Scientist: The target is a DUF2524 family protein from Bacillaceae: MVNQKLKEALIQVEIAERNLMDAQGNNDPQHYQRASLDIHYAQSLLNSVHGIIQDASQEEQQQYHRAQEMMRILEETHASL

The starting nanobody, numbered sequentially, is: DVQLVESGGGLVQAGGSLRLSCAASGFTDYPFPWYWGRQAPGKGREWVSGIFGFLMTRYYASSVKGRFTISRDNAKNTLYLQMNNLKPEDTALYYCATAVISIDDPPKLLLYWGQGTQVTVSS

Colleague: All structures and binding effects here are computed, and however believable, none is measured.

Scientist: What does P33S+F54L do in the binder's CDR1 and CDR2?

Colleague: It is predicted to bind more tightly and becomes the parent. Ser33 hydrogen-bonds to target Glu17, where proline only packed. Leu54 keeps target Val13, Arg66 and Ala67 but leaves Met70. Either swap could be responsible.

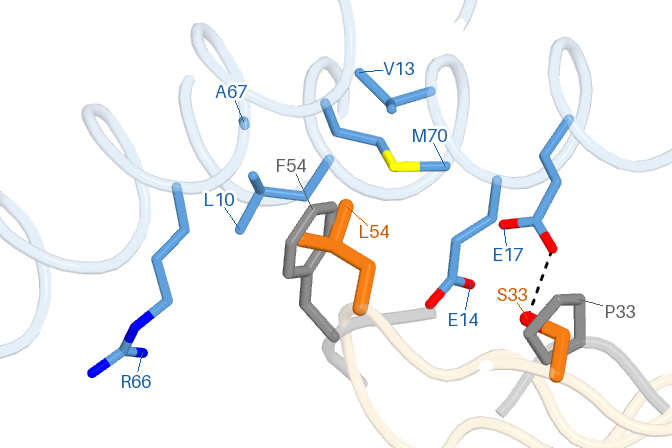
P33S+F54L near target Val13, Glu17 and Arg66, with old side chains gray, new ones orange and target residues blue. Throughout, dashed lines are the polar contacts of just the one model drawn; the description keeps to bonds found in a majority of the models.

Scientist: And Y59M+P107S, in CDR2 and CDR3?

Colleague: Predicted affinity is lower. Residue 59 shifts from target Arg18 to Glu14, and Ser107 only grazes target Ile73, where proline rested. Its neighbors lose target Glu76, so proline may help shape the loop.

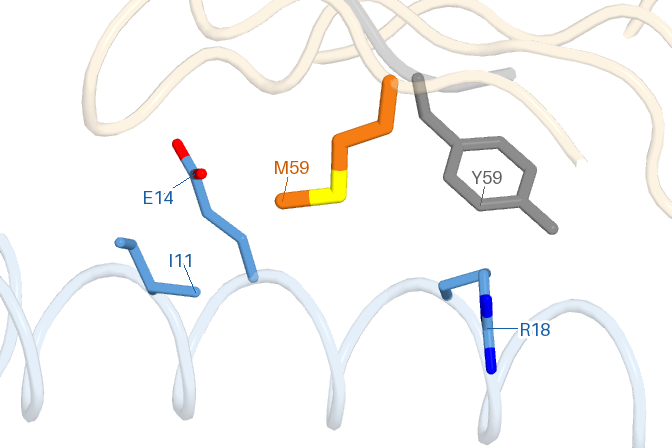
Y59M beside target Glu14 and Arg18.

Scientist: What about I101Y+L111V in CDR3?

Colleague: It underperforms in silico. Tyr101 keeps target Ile73 and adds Met70, while Val111 retains target Met21 and Gln24. These contacts don't explain the drop.

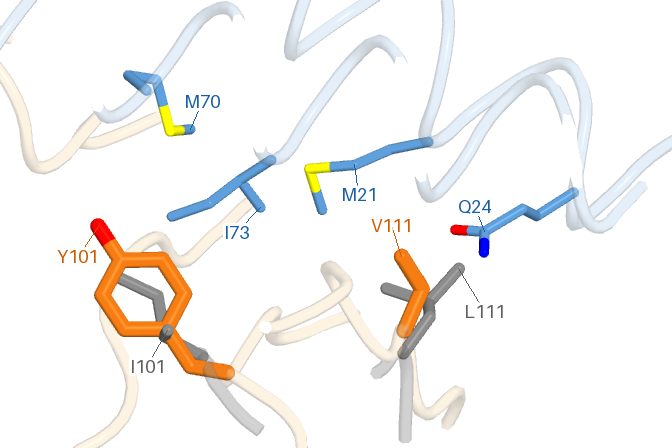
I101Y+L111V with target Met21, Gln24, Met70 and Ile73.

Scientist: How does P107R fare alone?

Colleague: It is predicted to bind more weakly. Arginine hardly reaches target Ile73, and binder Pro106 and Lys108 lose target Glu76 and Thr77, respectively. That again suggests a need for proline's rigid ring.

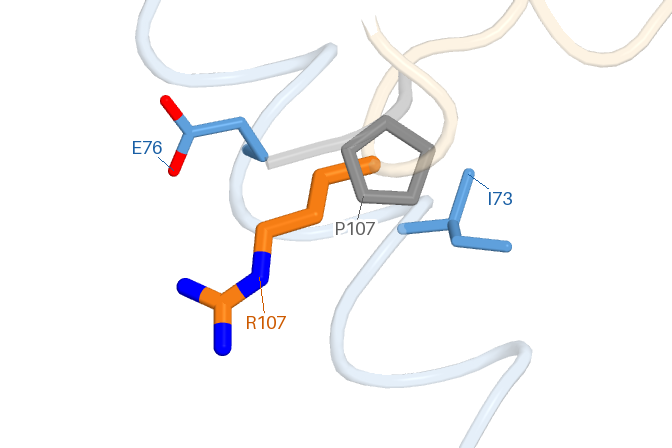
P107R beside target Ile73 and Glu76.

Scientist: Suppose we take T57K+P107L, in CDR2 and CDR3?

Colleague: Predicted affinity is far lower. The parent's Thr57 hydrogen-bonds to target Glu14, and its Pro107 meets target Ile73. This design cannot be placed reliably, so its contacts are unknown.

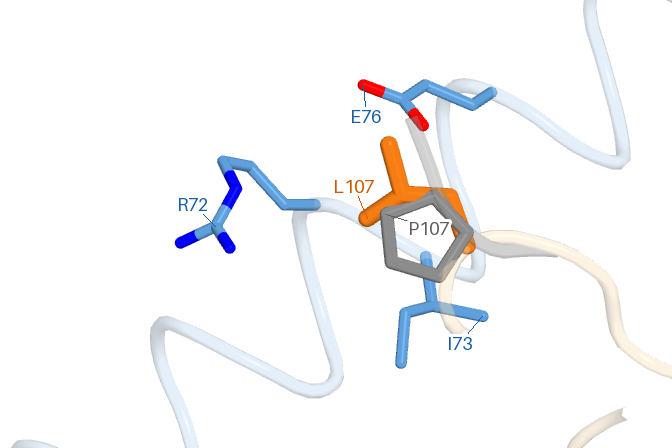
P107L near target Arg72, Ile73 and Glu76.

Scientist: And Y35D+K108H, in CDR1 and CDR3?

Colleague: It underperforms badly in silico, with no trustworthy binding geometry. The parent's Tyr35 hydrogen-bonds to target Glu17 and lies against Met21. Aspartate might forfeit that packing and repel the glutamate, though replacing Lys108, beside target Glu76 and Thr77, could also matter.

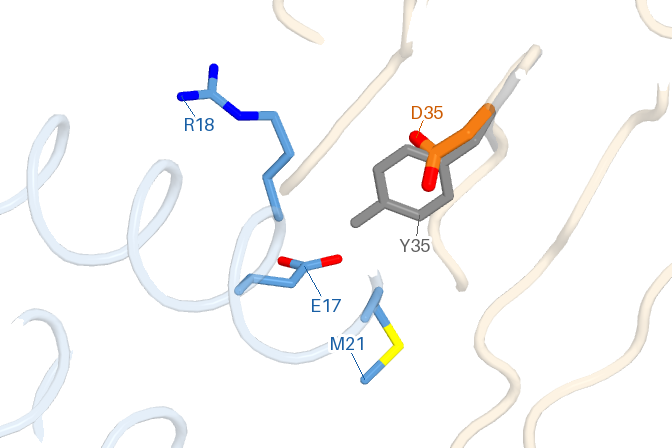
Y35D overlaid on the parent's pose, near target Glu17, Arg18 and Met21.

Scientist: What comes of K108L+L111T in CDR3?

Colleague: This design outperforms the parent in silico and replaces it. Leu108 covers target Glu76 and Thr77, as lysine did. Thr111 keeps target Met21 and turns packing against Gln24 into a hydrogen bond. A hydroxyl plausibly suits that amide, but neither swap is isolated.

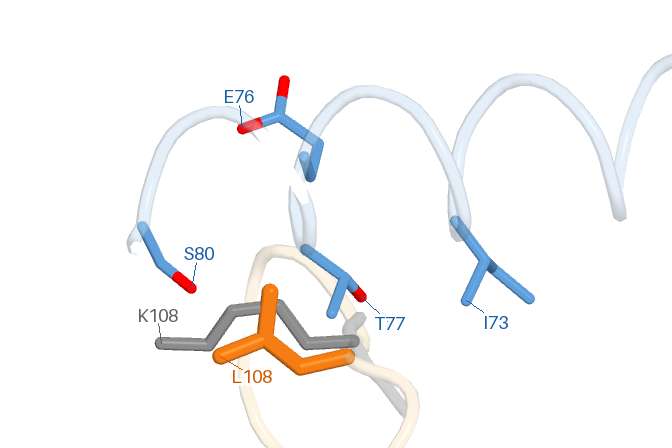
K108L beside target Glu76 and Thr77.

Scientist: What does S33I do in CDR1?

Colleague: It is predicted to bind much more weakly. Isoleucine touches target Glu17 and Met21, as the original proline did, but cannot make serine's hydrogen bond to Glu17. That carboxylate seems to prefer a small polar partner.

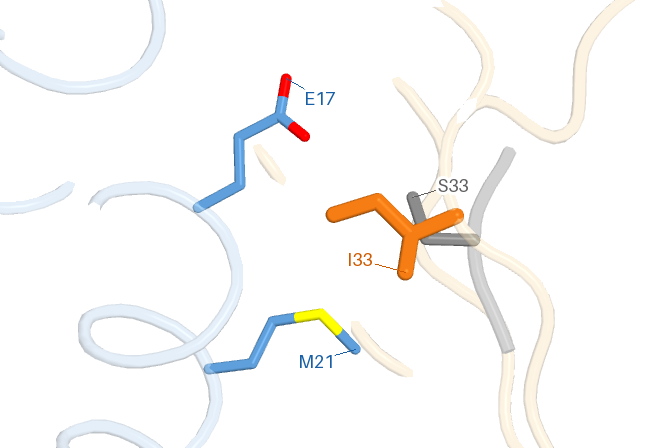
S33I with target Glu17 and Met21.

Scientist: And I101A+L108W in CDR3?

Colleague: Predicted affinity is lower. Ala101 still meets target Ile73, while residue 108 leaves target Glu76 and Thr77 for Ser80. Tryptophan may be too bulky there, or alanine may bury too little surface.

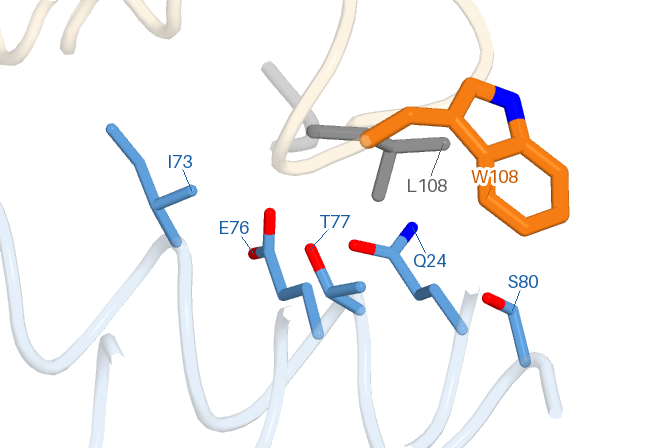
L108W near target Glu76, Thr77 and Ser80.

Scientist: How about G53N+L54Y in CDR2?

Colleague: Predicted affinity is about unchanged, so the parent stays. Asn53, like glycine, offers little contact. Tyr54 keeps target Arg66 but trades Leu10, Val13, Glu14 and Ala67 for Glu69 and Met70, perhaps an even exchange.

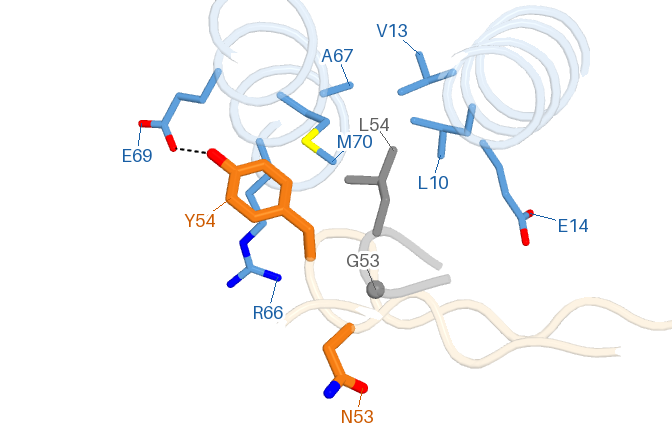
G53N+L54Y among target Glu14, Arg66, Glu69 and Met70.

Scientist: What happens with L108K+T111W?

Colleague: The pair underperforms in silico. Lys108 keeps leucine's partners. Trp111 spreads across target Leu20, Met21, Gln24 and Thr77 but loses the Gln24 hydrogen bond. Wider contact apparently fails to offset that loss, the restored lysine, or both.

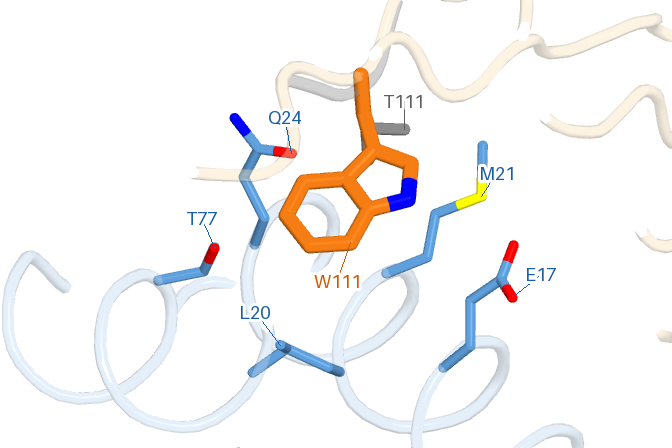
T111W with target Leu20, Met21, Gln24 and Thr77.

Scientist: And L55I in CDR2?

Colleague: Predicted affinity is higher, making this the parent. Ile55 keeps target Leu10, gives up Ile11 and Glu14, and reaches Gln63. Elsewhere, binder Tyr35 gains a hydrogen bond to target Glu17, and framework Trp47 gains one to target Arg18's backbone. Branching nearer the backbone may reseat the binder on these helices.

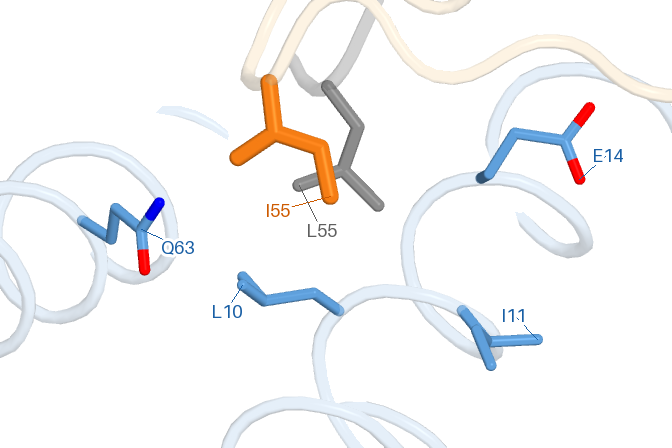
L55I among target Leu10, Ile11, Glu14 and Gln63.

Scientist: What of P107R+L110P in CDR3?

Colleague: It is predicted to bind far more weakly, and its placement is uncertain. The parent's Leu110 has no lasting target contact, but proline there might distort the loop, compounding the removal of Pro107 from target Ile73.

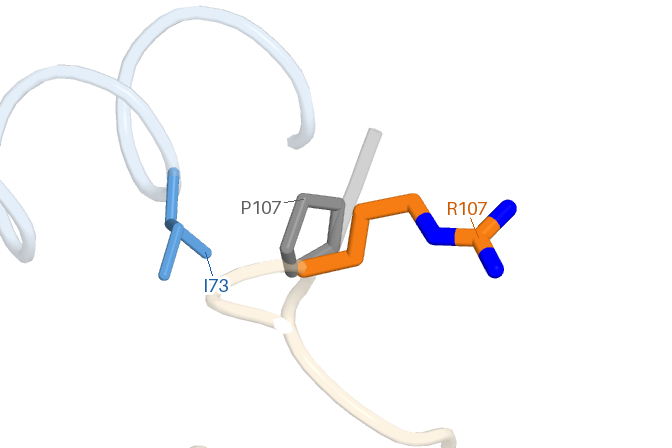
P107R beside target Ile73.

Scientist: How does F52G do in CDR2?

Colleague: It underperforms in silico. Phenylalanine lies across target Val13, Glu14 and Glu17, whereas glycine merely brushes Glu14. The hydrogen bonds just gained by binder Tyr35 and Trp47 also go, suggesting that the ring supports the surrounding interface.

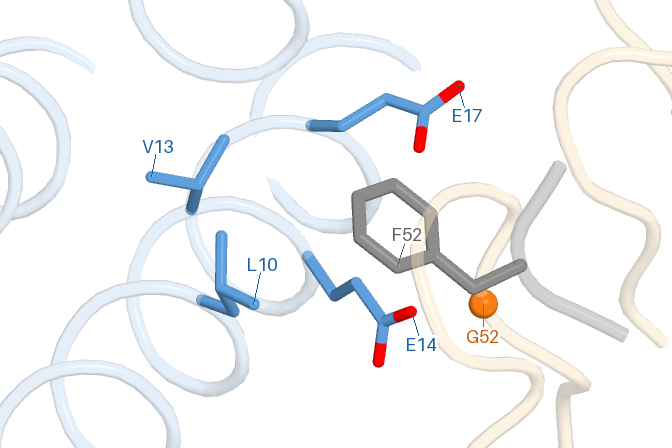
F52G near target Val13, Glu14 and Glu17.

Scientist: And P31D+P107R, in CDR1 and CDR3?

Colleague: Predicted affinity is lower. Asp31 forms a salt bridge to target Arg66, where proline had no stable contact, and Arg107 forms one to target Glu76. However, residue 107 leaves target Ile73, and binder Phe32 and Pro106 lose target Met70 and Glu76, respectively.

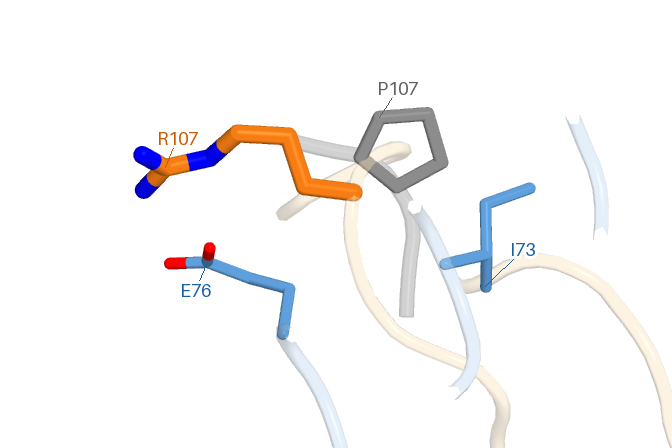
P107R with target Ile73 and Glu76.

Scientist: What about T28I+P107R, in the same loops?

Colleague: This too is predicted to bind more weakly. Residue 28 has no settled contact before or after, and Arg107 makes the same salt bridge with the same packing losses. Charge pairing seems a poor substitute for proline's fit.

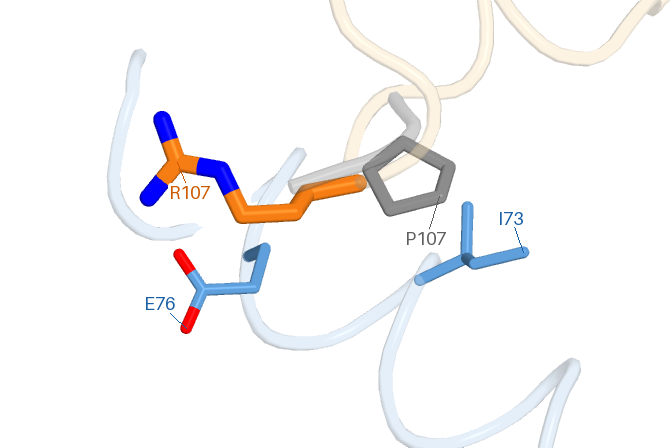
P107R next to target Ile73 and Glu76.

Scientist: And L54N+T98W, in CDR2 and CDR3?

Colleague: It underperforms by a wide margin in silico. Leu54 packed against target Arg66 and Ala67, but polar Asn54 scarcely meets Arg66. Trp98 loses threonine's faint contact with target Met21. Lost packing or poorly housed bulk could be the cause.

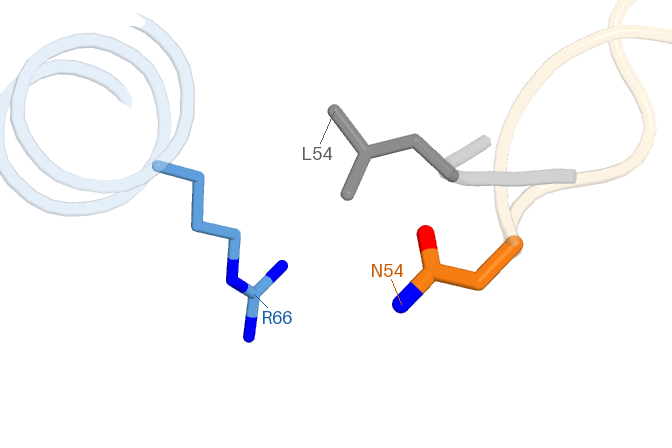
L54N near target Arg66, with the parent overlaid on the new pose.

Scientist: What does I55F+L109I do in those loops?

Colleague: Predicted affinity is much lower. Phe55 keeps target Leu10 and Gln63. Ile109 preserves the backbone hydrogen bonds to target Gln24 and Thr77, while its packing moves from Thr77 to Ile73 and Leu74. Binder Tyr35 and Trp47 lose hydrogen bonds, but the contacts don't explain so large a drop.

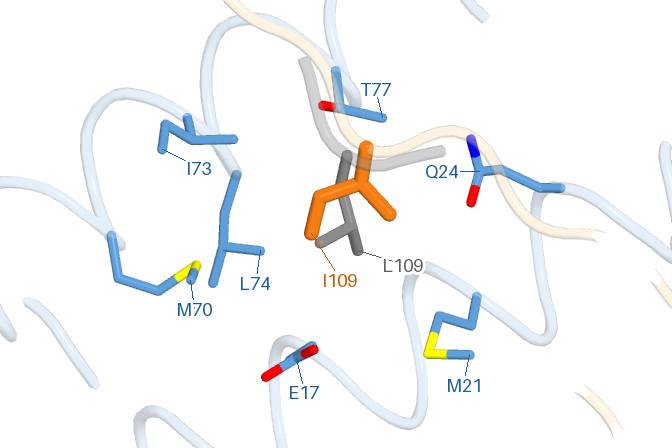
L109I among target Gln24, Ile73, Leu74 and Thr77.

Scientist: Which design is best overall?

Colleague: The one carrying P33S+F54L+L55I+K108L+L111T, which is predicted to bind far more tightly than the start: DVQLVESGGGLVQAGGSLRLSCAASGFTDYPFSWYWGRQAPGKGREWVSGIFGLIMTRYYASSVKGRFTISRDNAKNTLYLQMNNLKPEDTALYYCATAVISIDDPPLLLTYWGQGTQVTVSS

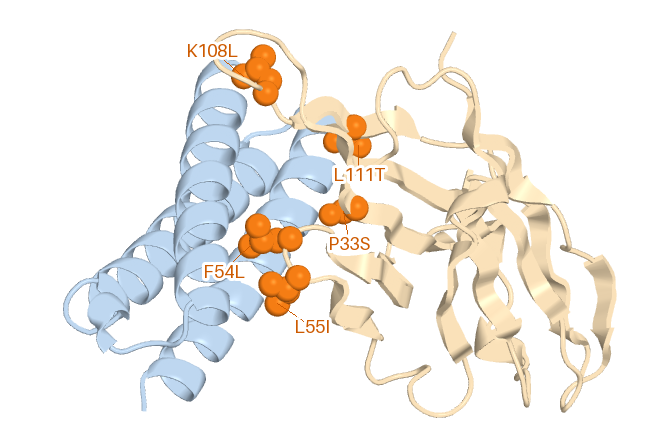
The final complex, with the target pale blue, the binder pale orange and the changed side chains as orange spheres.

Scientist: So what does this target want from a binder?

Colleague: The predictions favor hydrogen-bond partners for its polar helical residues: a small hydroxyl at binder 33 and tyrosine at 35 for target Glu17, and probably threonine at 111 for target Gln24. Around these, they favor aromatic packing from binder Phe52 and medium aliphatic side chains at 54, 55 and 108, although tyrosine at 54 is tolerated alongside Asn53. In CDR3, they favor keeping Pro107 against target Ile73, with Leu109's backbone bonded to target Gln24 and Thr77.

The evidence is clearest at 33, 52, 55 and 107, where single swaps isolate the effect. The predictions argue against hydrophobic bulk at 33, removing the ring at 52, and replacing Pro107, even for a salt bridge. Less certainly, they disfavor aspartate at 35 and tryptophan at 108 or 111.